# Shaping a nanobody against molybdenum cofactor guanylyltransferase

The surface this nanobody covers on molybdenum cofactor guanylyltransferase from Psychromonas consists of a short strand, the loops around it and neighbouring helices. All structures and binding outcomes here come from computation, not measurement.

Target: MKIAGIVLAGGLSSRMGQDKAKLQLAQQTLLARAVVLLEGLDLDKTFVSGFYPDFYCITDIYPQCGPIGGLHACVEALYEDYDALFILPVDMPLMGEPQCAGLLFEFKTHPQGVFYERAIFPMILPLTLSLKNHLTETLASAQKKDRSLYCLLNTLKIQPVNIIKQQDCRFHNSNTPDQWLSCLEIHQQLQNTKE

Starting nanobody: EVQLQASGGGLVQAGGSLRLSCAASGSGAKIIIRAWYRQSPGKERELVAKSVHGATGYADSVKGRFTISNDAAKNTVDLQMNSLKPEDTAVYYCNAAAQRRVGPSFYTLDVWGQGTQVTVSS

Numbering runs sequentially along each chain rather than by an antibody scheme. Replacements are always in the binder, and each variant is built on and compared with the current lead, initially the starting nanobody.

## S105→T and T108→A

Q: What comes of S105→T with T108→A in CDR3?

A: The pair ranks worse. T105 keeps serine's contacts with target C57, but A108, lacking a hydroxyl, loses the hydrogen bond and packing with target D60. That loss is the likelier cause, though neither replacement is tested alone.

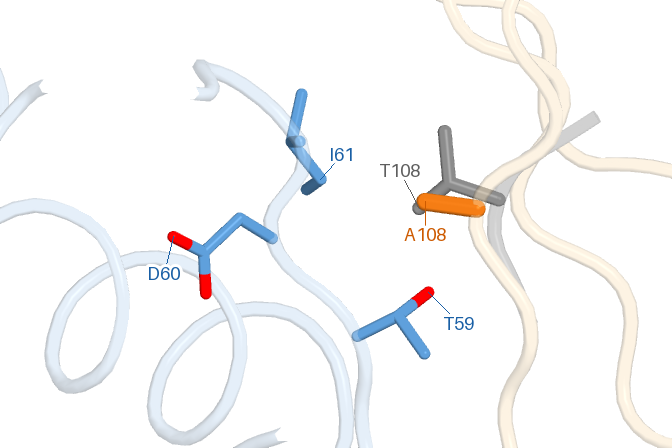
T108→A beside target T59, D60 and I61, with the old side chain gray, the new one orange and target residues blue. Throughout, dashed lines are the polar contacts of just the one model drawn; the discussion ignores those that don't recur across predictions.

## Q99→F

Q: How does Q99→F in CDR3 fare?

A: The modelled interface improves, and F99 joins the current lead. Glutamine hydrogen-bonded to the backbone of target A73 and lay against I61 and A77. The ring trades that bond for added packing on target I58, A73 and E76, which plausibly suits this largely nonpolar patch.

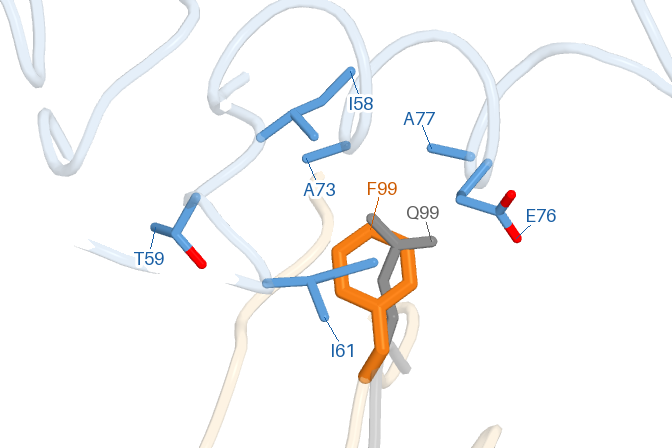
Q99→F among target I58, I61, A73, E76 and A77.

## Y107→R and T108→H

Q: What happens with Y107→R and T108→H, neighbours in CDR3?

A: This is a far poorer predicted binder. Y107 had rested on target F51 and C57, while T108 hydrogen-bonded to target T59 and D60. No reliable binding arrangement emerges, so the new contacts are unknown and blame cannot be divided.

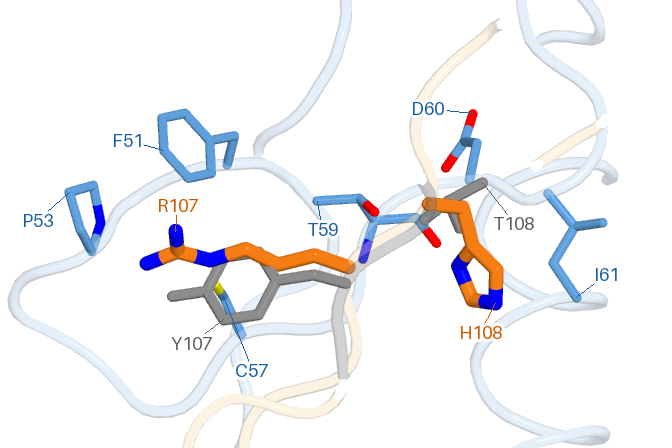
Y107→R and T108→H with target F51, C57, T59 and D60.

## K30→R

Q: Does K30→R in CDR1 make a difference?

A: The ranking is essentially unchanged, so lysine stays. Both side chains form a salt bridge with target E76, and arginine's extra hydrogen bond to that residue's backbone brings no evident benefit.

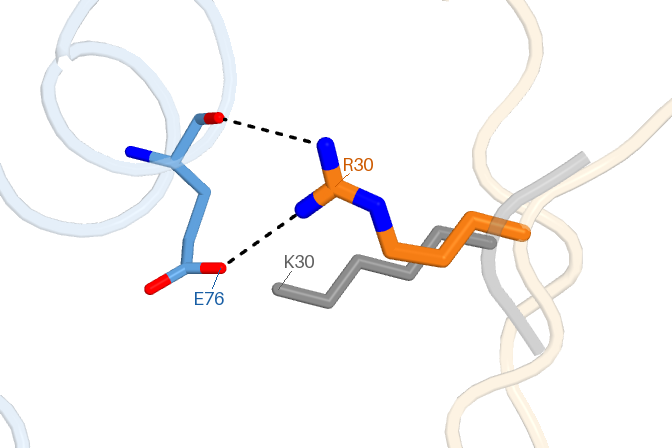
K30→R next to target E76.

## H53→W and Y107→D

Q: What about H53→W in CDR2 with Y107→D in CDR3?

A: The variant underperforms badly in silico. W53 retains histidine's packing on target T136 and adds packing and a hydrogen bond with Y62. D107, however, abandons target F51 and C57 and only grazes T59. Both charged substitutes for Y107 come with steep declines, suggesting its ring matters, although each has a companion replacement.

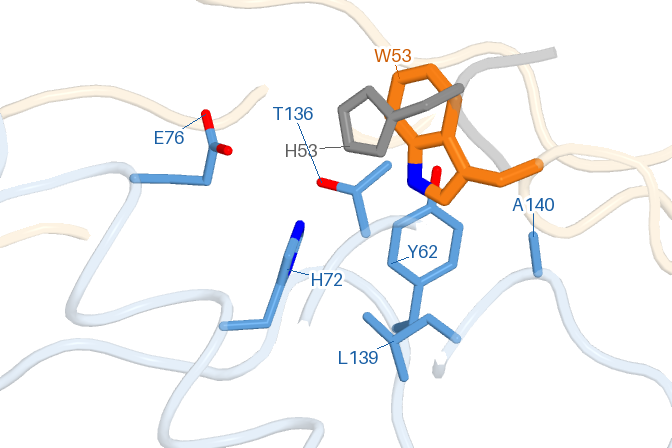
H53→W near target Y62 and T136.

## P104→Q

Q: Where does P104→Q in CDR3 land?

A: It lands about level with the current lead, which keeps proline. Glutamine still lies against target Y56 and adds a hydrogen bond to K45, perhaps worth little because water competes for such bonds.

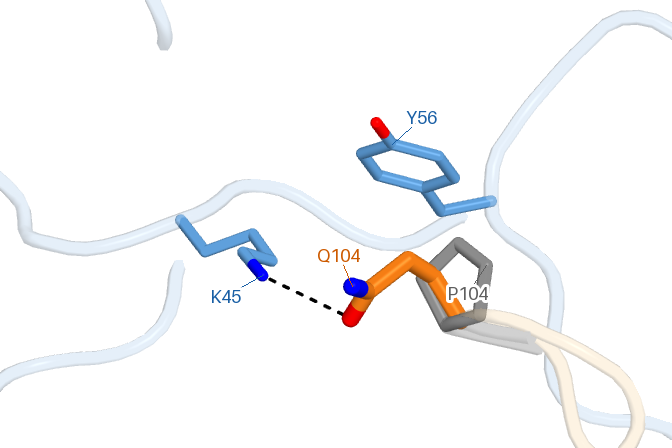
P104→Q beside target K45 and Y56.

## Y58→I and A59→W

Q: How do Y58→I and A59→W in CDR2 compare?

A: The predicted effect is positive, and both are carried forward. Binder position 58 has no lasting target contact before or after, whereas tryptophan reaches target A142, which alanine did not. The backbone of binder S51 also gains a hydrogen bond to target Y62. Broader coverage may explain the gain, but it belongs to the pair.

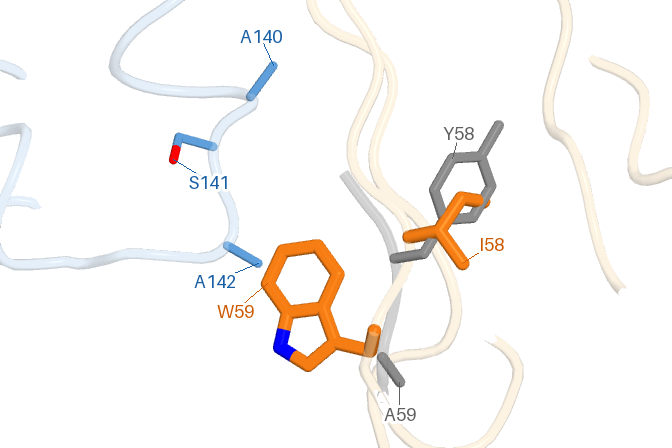
Y58→I and A59→W near target A140, S141 and A142, with the old binder laid onto the new pose.

## I58→M and F99→S

Q: What follows from I58→M in CDR2 with F99→S in CDR3?

A: The modelled interface deteriorates. M58 merely brushes target A142, and little serine gives up the ring's packing on target I58, E76 and A77, scarcely reaching I61. Binder K30 also loses its salt bridge, and T108 some hydrogen bonds. Removing the ring with nothing to compensate is a plausible cause.

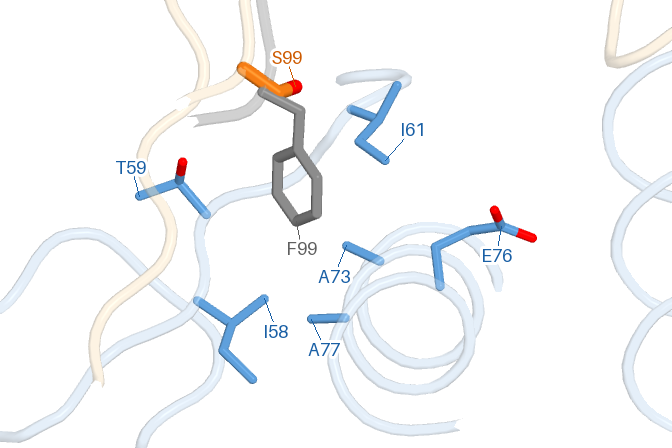
F99→S facing target I58, I61, E76 and A77.

## T108→K

Q: What does T108→K do in CDR3?

A: It ranks worse. Lysine keeps the main-chain hydrogen bond to target T59 and lies along D60 and I61, but threonine's other bonds to T59 and D60 vanish. No salt bridge to D60 forms, so the charge apparently cannot repay the loss.

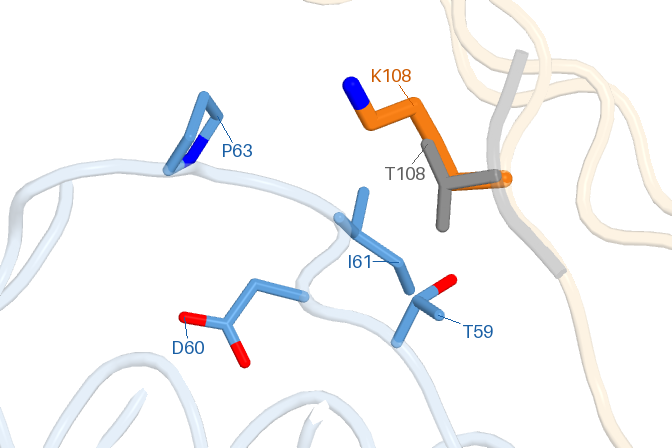
T108→K alongside target T59, D60 and I61.

## I32→K and F106→L

Q: And I32→K in CDR1 with F106→L in CDR3?

A: The predicted effect is negative. I32 had packed on target I61, whereas lysine hardly meets the target, just skimming Y62. L106 preserves the backbone pairing with target C57 and T59 and the contact with A77, but loses I58. Both replacements thin the hydrophobic packing, so either could be responsible.

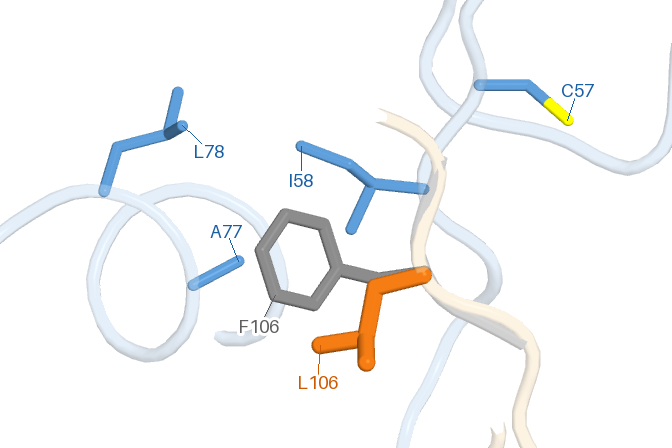
F106→L near target C57, I58 and A77.

## F99→Q and T108→H

Q: How does CDR3 take F99→Q together with T108→H?

A: This variant outperforms the current lead in silico and replaces it. H108 keeps the main-chain bond to target T59, bonds to that residue's backbone in place of threonine's other bonds, and packs on D60 and I61. Q99 makes no lasting contact, and binder K30 loses its salt bridge, while K50 gains packing on target Y62.

Histidine's mix of packing and hydrogen bonding may offset the lost ring, though the pair cannot be separated. The earlier collapse with Y107→R was evidently not due to histidine regardless of context.

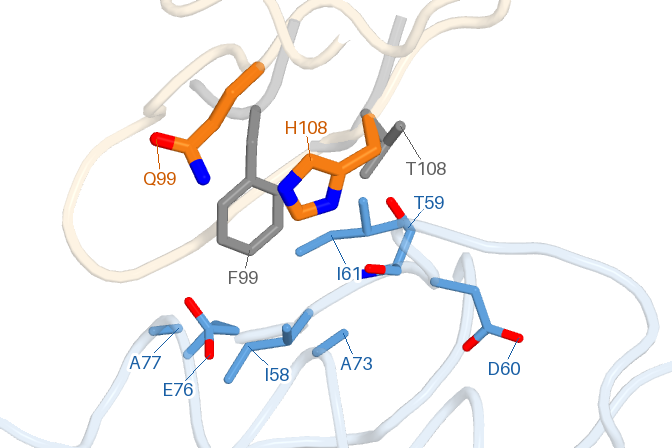
F99→Q and T108→H with target T59, D60, I61 and A77.

## A97→L

Q: What is the result of A97→L in CDR3?

A: The ranking is far worse. Leucine packs on target I61, which alanine only grazed, but binder R34 loses its hold on target I61 and Y62, and binder K50 leaves Y62. The added bulk probably displaces these neighbours.

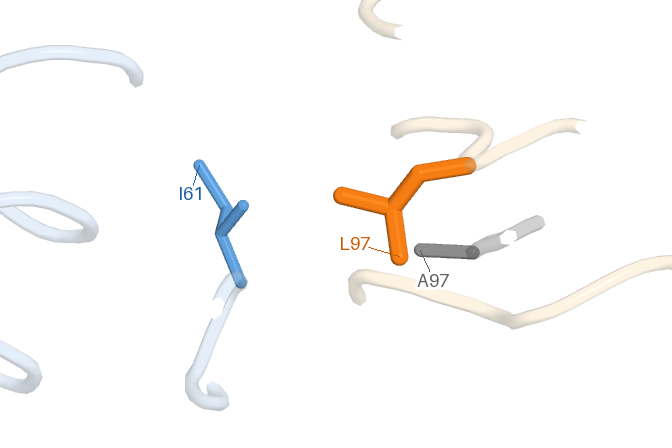
A97→L beside target I61.

## G57→L

Q: How does G57→L in CDR2 turn out?

A: It gives a poorer predicted binder. Glycine sat lightly by target A140, whereas leucine packs on A142. Binder W59 loses that same contact, and H53 loses its hydrogen bond and packing with target E76, suggesting that leucine crowds the loop.

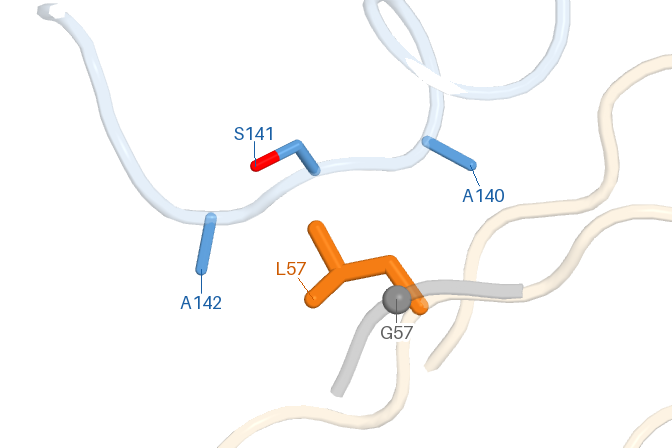
G57→L by target A140, S141 and A142.

## V52→D

Q: What about V52→D in CDR2?

A: The modelled interface deteriorates sharply. Valine nestled among target Y62, T136, L139 and A140. Aspartate hydrogen-bonds to Y62 but keeps only the T136 packing and brings negative charge close to target E76. Binder I32 and R34 lose contacts too. Repulsion and the cost of burying a charge are likely reasons.

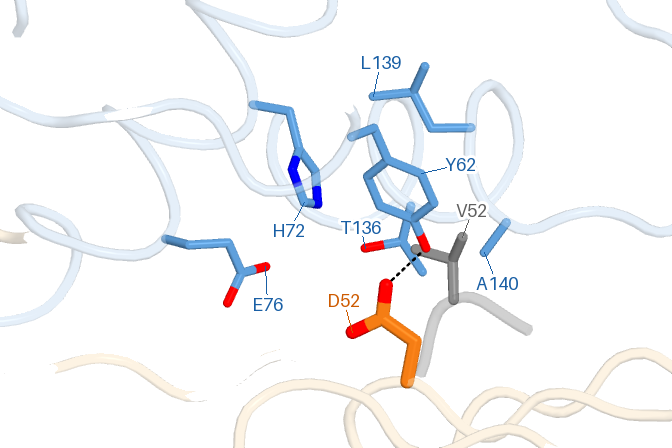
V52→D among target Y62, E76, T136, L139 and A140.

## P104→E

Q: Does P104→E in CDR3 shift the prediction?

A: The predicted effect is neutral, and proline remains. Glutamate swaps packing on target K45 and F47 for a salt bridge with K45, while staying on Y56. As with glutamine, a new polar contact here yields no clear gain.

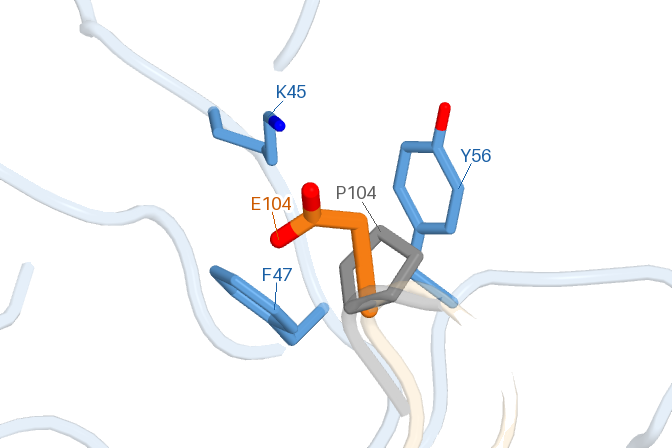
P104→E near target K45, F47 and Y56.

## What this target wants

The best design carries Y58→I, A59→W and T108→H, with position 99 back at glutamine. It ranks far better than the start, and its interface is confidently predicted.

Final nanobody: EVQLQASGGGLVQAGGSLRLSCAASGSGAKIIIRAWYRQSPGKERELVAKSVHGATGIWDSVKGRFTISNDAAKNTVDLQMNSLKPEDTAVYYCNAAAQRRVGPSFYHLDVWGQGTQVTVSS

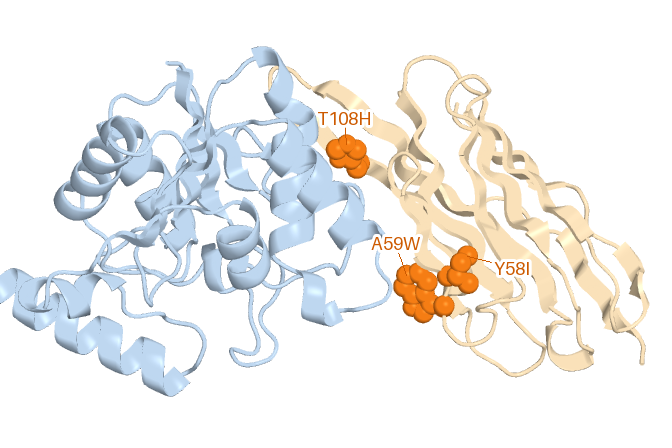
The final complex, with the target pale blue, the binder pale orange and side chains that differ from the start as orange spheres.

The predictions favor a CDR3 whose backbone pairs with target C57 and T59, with aromatic F106 on target I58 and A77, and Y107 on target F51. Binder position 108 seems to want a compact hydrogen-bonding side chain, with histidine appearing in the best design. Phenylalanine helps at 99 alongside T108 but is dispensable with H108.

Around target I61 and Y62, the models favor hydrophobic I32 and V52 and an undisturbed R34 on the binder. Binder H53 meets target E76, and W59, introduced with I58, extends coverage to target A142.

Binder position 104 tolerates proline, glutamine or glutamate, and 30 takes lysine or arginine. The predictions argue against bulk at binder 57 and 97, aspartate at 52, lysine at 108 and, less certainly, charge at 32 or 107.